Designing a nanobody against a nitroreductase

The target is a nitroreductase from Actinomycetota.

Target sequence: MANSAPSGANSWNAGVIREFRANGGRVGGALADATIILLHQIGARSGIERITPVGCFPQGDGRFAIIASNGGSPRHPDWYYNLKAHPRITIELGTETFTVVAEEVDDDARAELLSKAIAERPEIAGFQARVTRKIPILMLTRQD

Starting nanobody, numbered sequentially along the chain: QWQLVESGGGLVQAGGSLRLSCTASGFTRSINFMGWYRQTAGNEREWVALIDDGGRPFYADSVKGRFTISRDNAKNTVYLQMNSLKPEDTAVYYCTAIVVFSGPLSAKYWGQGTPVTVSS

Predicted complex (target, then binder):
Amino acid sequence: MANSAPSGANSWNAGVIREFRANGGRVGGALADATIILLHQIGARSGIERITPVGCFPQGDGRFAIIASNGGSPRHPDWYYNLKAHPRITIELGTETFTVVAEEVDDDARAELLSKAIAERPEIAGFQARVTRKIPILMLTRQD
Amino acid sequence: QWQLVESGGGLVQAGGSLRLSCTASGFTRSINFMGWYRQTAGNEREWVALIDDGGRPFYADSVKGRFTISRDNAKNTVYLQMNSLKPEDTAVYYCTAIVVFSGPLSAKYWGQGTPVTVSS
Repeated sequence: MANSAPSGANSWNAGVIREFRANGGRVGGALADATIILLHQIGARSGIERITPVGCFPQGDGRFAIIASNGGSPRHPDWYYNLKAHPRITIELGTETFTVVAEEVDDDARAELLSKAIAERPEIAGFQARVTRKIPILMLTRQD
Repeated sequence: QWQLVESGGGLVQAGGSLRLSCTASGFTRSINFMGWYRQTAGNEREWVALIDDGGRPFYADSVKGRFTISRDNAKNTVYLQMNSLKPEDTAVYYCTAIVVFSGPLSAKYWGQGTPVTVSS
């Protein structure tokens, strides 16, 4: 049986995707400060492609960190599990579409990346404080 | 339509205190963080303090020990108690609300700002 996103969340994500694509990868208003990518993930069980807008932290040299904070939810986001199962995926960034490979970073890299991310977005410290789970960080590495 | 209404700014002598407040209304979802940034002319907004919906505060290093953030969830109001004020605390103080949507993004909303002037 195919797994799909909850229908209520889909309308907000669809609006973000439309604006992203219409404006060269920029989304205004409440999201103006975020660097956004469109993550073309493959469902871990269903095999169905899903497109999710995700905030990222560019690291240079074709590397982009994404943080599985899920807004301080006690569970990892679905895209975490999907990327663990199917790590070679397509992303959209700005006006470009390209292939990346996702890898979960080790604890030392996680700590360093998290510290840098909190300096930019202090609410991330709040997300970590809400949960007992270690918030994973995945590095997306451009392949082309 | 959502609103963030700040109050409590003004002129105060160095060493003095001010209490800012900000009331949120018209939000269709729970506000996960409320807090404060500040801005001086010609500079980017600088984070000051955040508080989550459970009451856990977070502070920028420059204000730790002098400022205290608190939140009344029943009134959707955040307060910033600013003690031992210095001339370098002079800025426009902006209330912020952060709403976490399902998925990986959080939305950040801004008030119009309340000016604070600290004179020597």

All structures and binding changes here are computed predictions, not measurements.

Is the Gly103Pro variant predicted to bind the target more strongly than the starting nanobody?

Prediction: Yes, it appears to bind more strongly. Gly103, in the binder's CDR3 loop, only grazes target Asn70. Proline rests against target Asn13, and binder Ser106 gains contact with target Glu123. Proline restricts backbone motion, so it may steady the loop. This variant becomes the baseline.

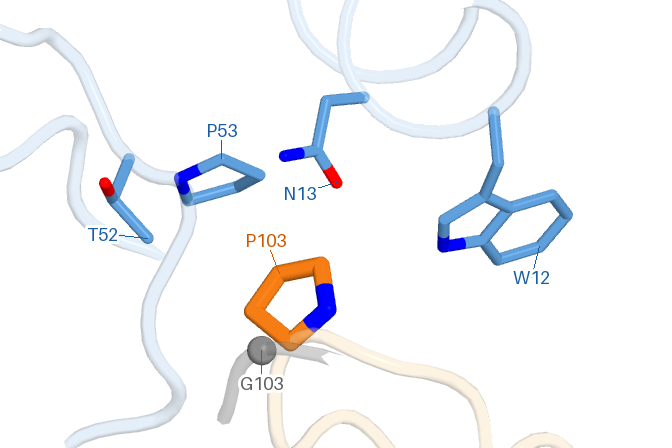
Gly103Pro, with the old residue in gray, the new one in orange, and target Trp12, Asn13, Thr52 and Pro53 in blue. Only one of the repeated predictions is pictured each time, with dashes for its possible hydrogen bonds; the discussion ignores those that don't recur across predictions.

Does Leu50Ser + Lys108Asn make a better, worse or equivalent binder?

Prediction: A much worse binder. In the baseline, CDR2's Leu50 lies against target Pro122 and Glu123, while CDR3's Lys108 shares a backbone hydrogen bond with target Ala30. The variant cannot be placed reliably on the target, so its contacts are unknown, and neither replacement can be blamed alone.

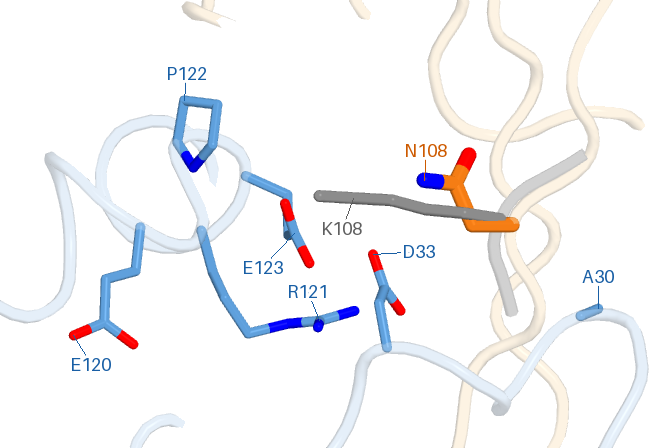
Lys108Asn, with the variant overlaid on the baseline's pose, near target Ala30, Asp33 and Arg121.

If Ala107Val went into the binder, would the complex be more or less stable?

Prediction: Far less stable. Ala107 in CDR3 lightly brushes target Ala30 and Leu31. Valine makes fuller contact with Ala30, but binder Lys108 loses its backbone hydrogen bond to that residue, and binder Leu105 leaves target Val54. Valine branches close to the backbone, which may nudge its neighbors out of place.

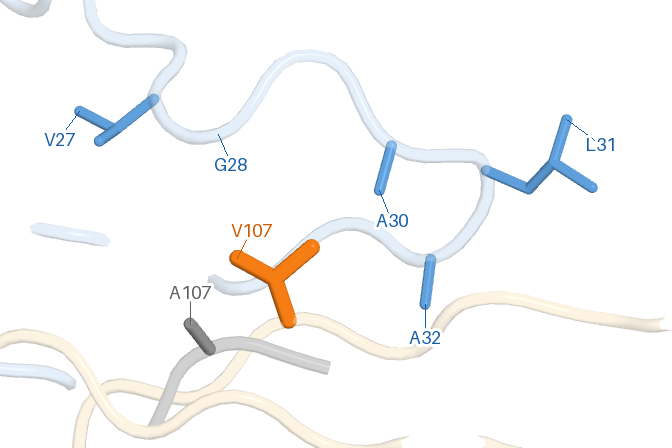
Ala107Val beside target Ala30, Leu31 and Ala32.

Is Phe101Pro + Lys108Glu expected to increase affinity for the target?

Prediction: No; a large decrease is expected. At CDR3 position 101, proline touches target Trp12 as phenylalanine does. Glu108 keeps the backbone bond to target Ala30, but whereas lysine sits near the positive target Arg121, glutamate sits near the negative target Asp33. That new repulsion may be the costlier one, though this pair alone cannot show it.

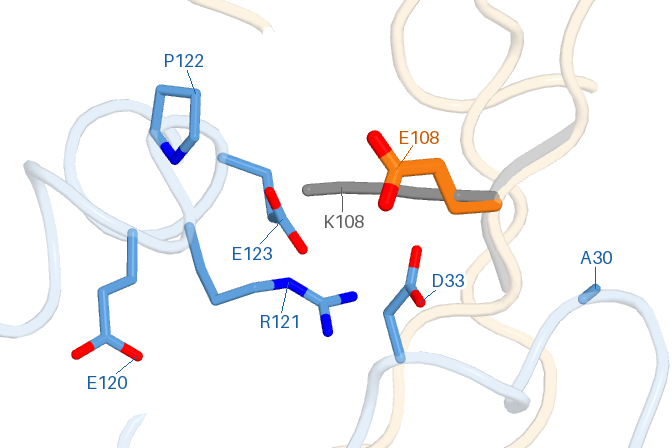
Lys108Glu among target Ala30, Asp33, Arg121 and Glu123.

What does Arg56Lys + Pro103Tyr do to the interaction with the target?

Prediction: It loosens the interaction greatly. In CDR2, Lys56 still touches target Ala129 but lacks arginine's hydrogen bond to its backbone. Binder Tyr103 trades proline's contact with target Asn13 for Asn70 and Gly71, including a hydrogen bond to the Asn70 backbone. Losing arginine's bond, proline's stiffness or both may outweigh these gains.

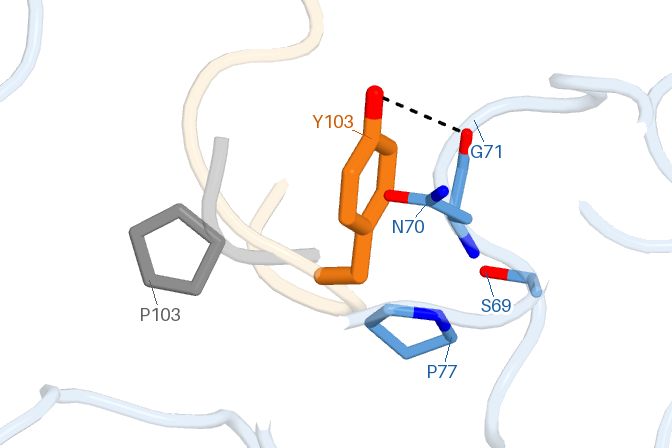
Pro103Tyr near target Asn70 and Gly71, with the old binder overlaid on the new pose.

Is the Ser106Glu + Tyr109Val variant predicted to bind more strongly?

Prediction: No, it appears to bind far more weakly. CDR3's Ser106 hydrogen-bonds to target Glu123 and, through its backbone, to target Arg121. Glutamate gives up both bonds and meets target Phe127 instead. Further along the loop, Tyr109 leans on target Ala30, which the shorter valine scarcely reaches. Either loss could matter.

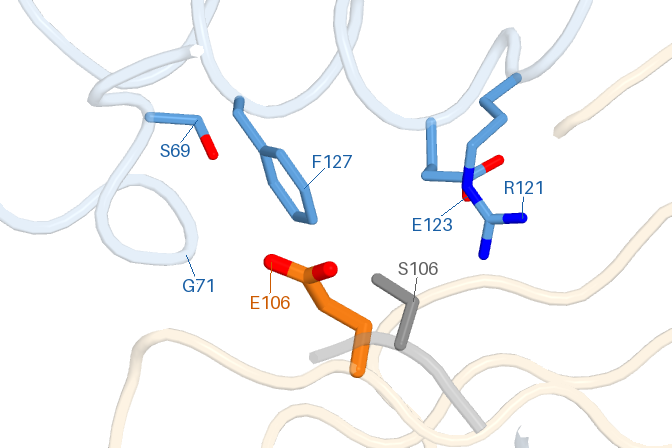
Ser106Glu with target Arg121, Glu123 and Phe127.

Is the binder better, worse or equivalent with Ser102Trp?

Prediction: Equivalent. Ser102 in CDR3 only skims target Trp12 and Asn13, while tryptophan reaches target Ala9. The large ring brings no evident benefit, perhaps because this contact is peripheral, and the baseline keeps serine.

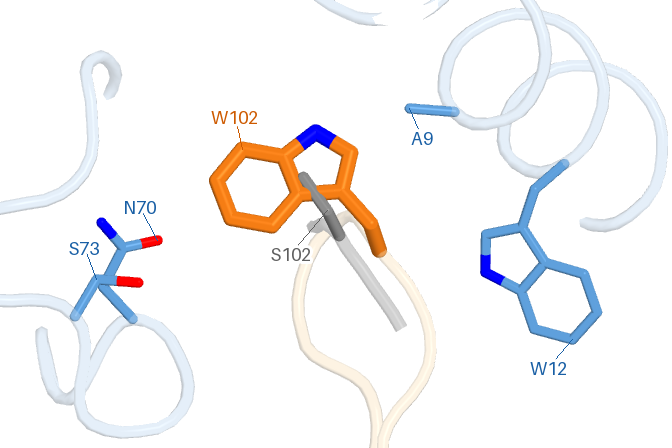
Ser102Trp near target Ala9, Trp12 and Asn70.

If Ile98Lys + Lys108Tyr went into the binder, would the complex be more or less stable?

Prediction: Much less stable. The baseline sets CDR3's Ile98 against target Glu123 and bonds the backbone of Lys108 to target Ala30. Lysine at 98 might look like a partner for Glu123, but the variant yields no trustworthy bound arrangement, so contacts cannot explain the result.

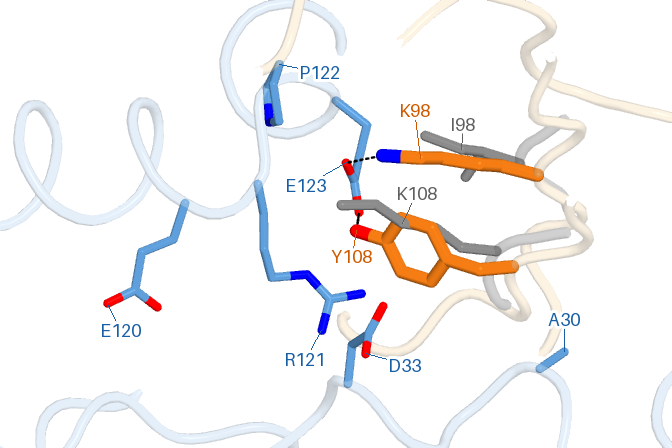
Ile98Lys + Lys108Tyr with target Ala30, Asp33, Arg121 and Glu123.

Is Lys108Met + Tyr109Met expected to raise the binder's affinity?

Prediction: No; a steep drop is expected. Both original CDR3 residues engage target Ala30, and the methionines remove a positive charge and an aromatic ring. How this variant sits on the target is uncertain, but relieving the like-charge pairing with target Arg121 is evidently not enough.

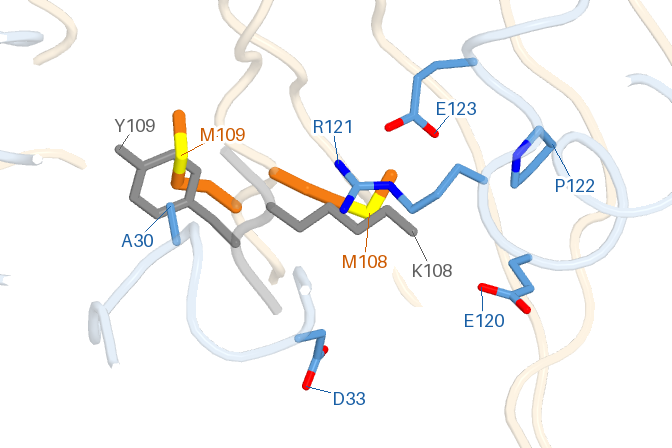
Lys108Met + Tyr109Met with target Ala30, Asp33 and Arg121.

What does Arg56Asp + Ile98Tyr do to the interaction?

Prediction: It loosens the interaction considerably. Binder Arg56 touches and hydrogen-bonds to target Ala129, whereas the short aspartate finds no lasting contact. Binder Tyr98 meets target Glu123 as isoleucine does. The lost arginine is a plausible cause, although tyrosine's bulk may contribute.

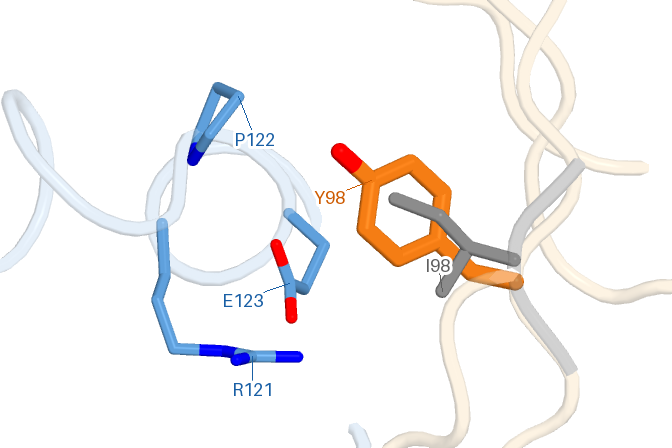
Ile98Tyr beside target Arg121, Pro122 and Glu123.

Is the variant with Phe101Pro alone predicted to bind more strongly?

Prediction: No, it appears comparable. Either binder residue contacts target Trp12, so the aromatic ring seems dispensable. This points to Lys108Glu, alone or in combination, as the source of the earlier pair's decline. The baseline is unchanged.

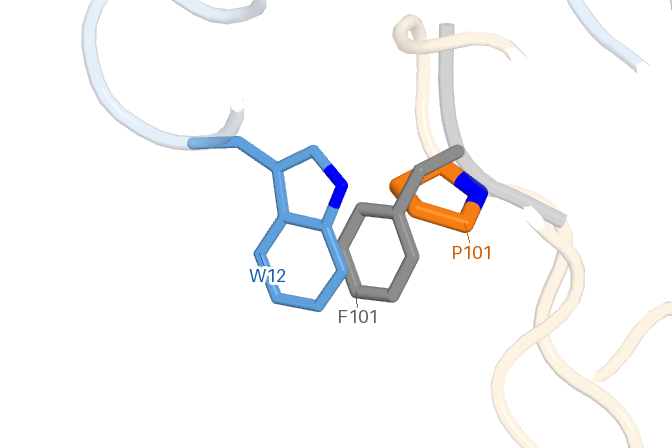
Phe101Pro next to target Trp12.

Does Asp52Glu + Ser102Ile give a better, worse or equivalent binder?

Prediction: A far worse binder. CDR2's Asp52 hardly reaches target Arg130, and the longer glutamate forms a salt bridge with it. Binder position 102 exchanges faint contacts with target Trp12 and Asn13 for a faint one with Ala9. Meanwhile, binder Leu105 and Ser106 lose their packing against target Val54 and Glu123, respectively. The salt bridge may not repay this disturbance of CDR3.

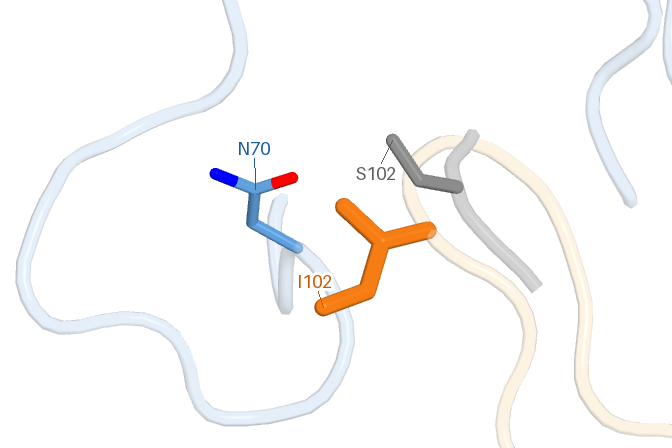
Ser102Ile near target Asn70.

If Pro104Asp + Lys108Arg went into the binder, would the complex be more or less stable?

Prediction: More stable. In the baseline, CDR3's Pro104 rests on target Asn70. Aspartate instead lies against target Val54, hydrogen-bonds to target Trp79 and pairs its backbone with that of target Gly55, possibly using the amide hydrogen that proline lacks.

Binder Arg108 keeps the bond to target Ala30 and adds a salt bridge with target Asp33, a hydrogen bond to the backbone of target Glu120 and contact with target Arg121, despite their like charges. Elsewhere, framework Tyr37 bonds to the same Glu120 backbone and binder Ser102 settles against target Trp12, while binder Ser106 loses its bond to Arg121. The two replacements cannot be credited separately, and both enter the baseline.

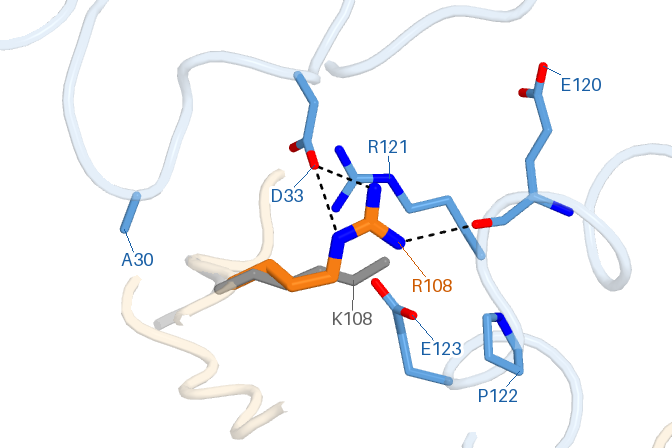
Lys108Arg among target Ala30, Asp33, Glu120 and Arg121.

Is Asp52Trp expected to increase affinity over this baseline?

Prediction: No; a decrease is expected. Where the CDR2 aspartate just brushes target Arg130, tryptophan presses against both it and target Gly126. However, binder Tyr37 loses its bond to target Glu120, and binder Arg108 no longer rests on target Arg121. The bulky ring may shift how the nanobody sits.

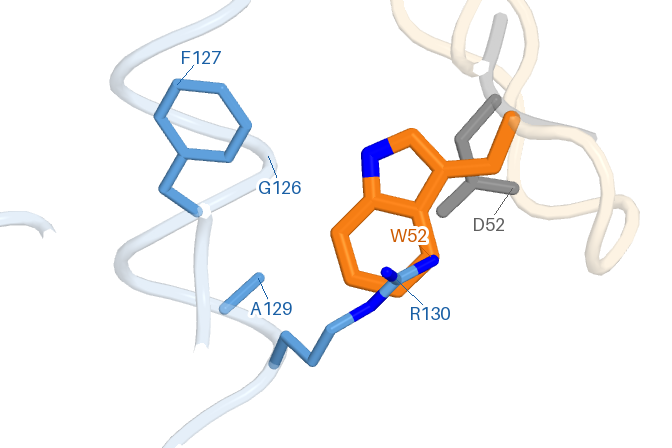
Asp52Trp beside target Gly126, Phe127 and Arg130.

What does Phe101Ala + Ala107Leu do to the interaction?

Prediction: It tightens the interaction. Binder Ala101 still contacts target Trp12, and Leu107 turns alanine's glancing contacts with target Ala30 and Leu31 into firm packing. Binder Arg108 moves its salt bridge from target Asp33 to Glu123. Leucine branches farther from the backbone than valine, so it may fill this space without displacing its neighbors, although its effect is not isolated. Both replacements are carried forward.

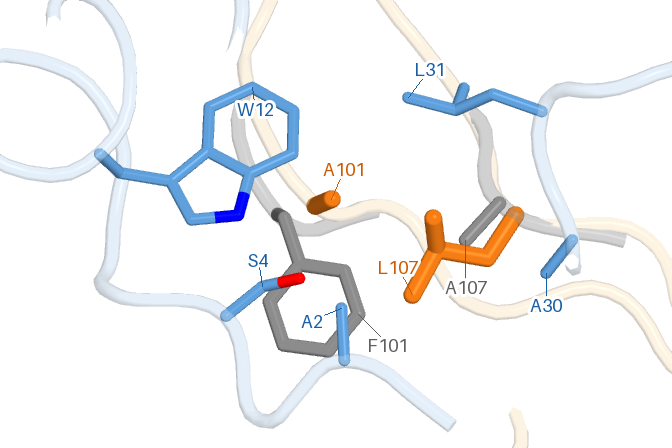
Phe101Ala + Ala107Leu with target Trp12, Ala30 and Leu31.

The best design overall carries Phe101Ala + Gly103Pro + Pro104Asp + Ala107Leu + Lys108Arg and is predicted to bind far more strongly than the starting nanobody.

Final sequence: QWQLVESGGGLVQAGGSLRLSCTASGFTRSINFMGWYRQTAGNEREWVALIDDGGRPFYADSVKGRFTISRDNAKNTVYLQMNSLKPEDTAVYYCTAIVVASPDLSLRYWGQGTPVTVSS

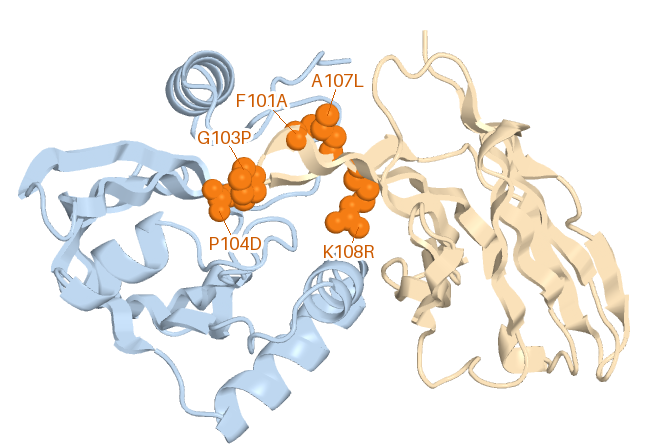
The final complex, with the target in pale blue, the binder in pale orange and side chains that differ from the start as orange spheres.

Against this target, the predictions favor a CDR3 that combines nonpolar packing with backbone hydrogen bonds. Binder Leu105 nestles among target Trp12, Leu31, Ile36, Pro53 and Val54, while binder Leu107 and Tyr109 cover target Ala30. The backbones of binder Pro103, Asp104 and Arg108 bond to target Gly71, Gly55 and Ala30, respectively. Proline at 103 is favored on its own evidence. Aspartate at 104, leucine at 107 and a long, positive arginine at 108 are supported only by paired replacements. Position 101 needs no aromatic ring.

Outside CDR3, the favored design keeps binder Phe33, Trp47, Leu50 and Phe58 against the target's stretch from Ile118 to Ala129, with binder Arg56 bonded to target Ala129 and binder Asp53 paired with target Arg130. The predictions argue against valine at 107 and tryptophan at 52 and, less certainly, against removing the positive charge at 108 or replacing binder Leu50, Arg56, Ile98, Ser106 or Tyr109. They also suggest weighing each new contact against whatever it displaces elsewhere in the interface.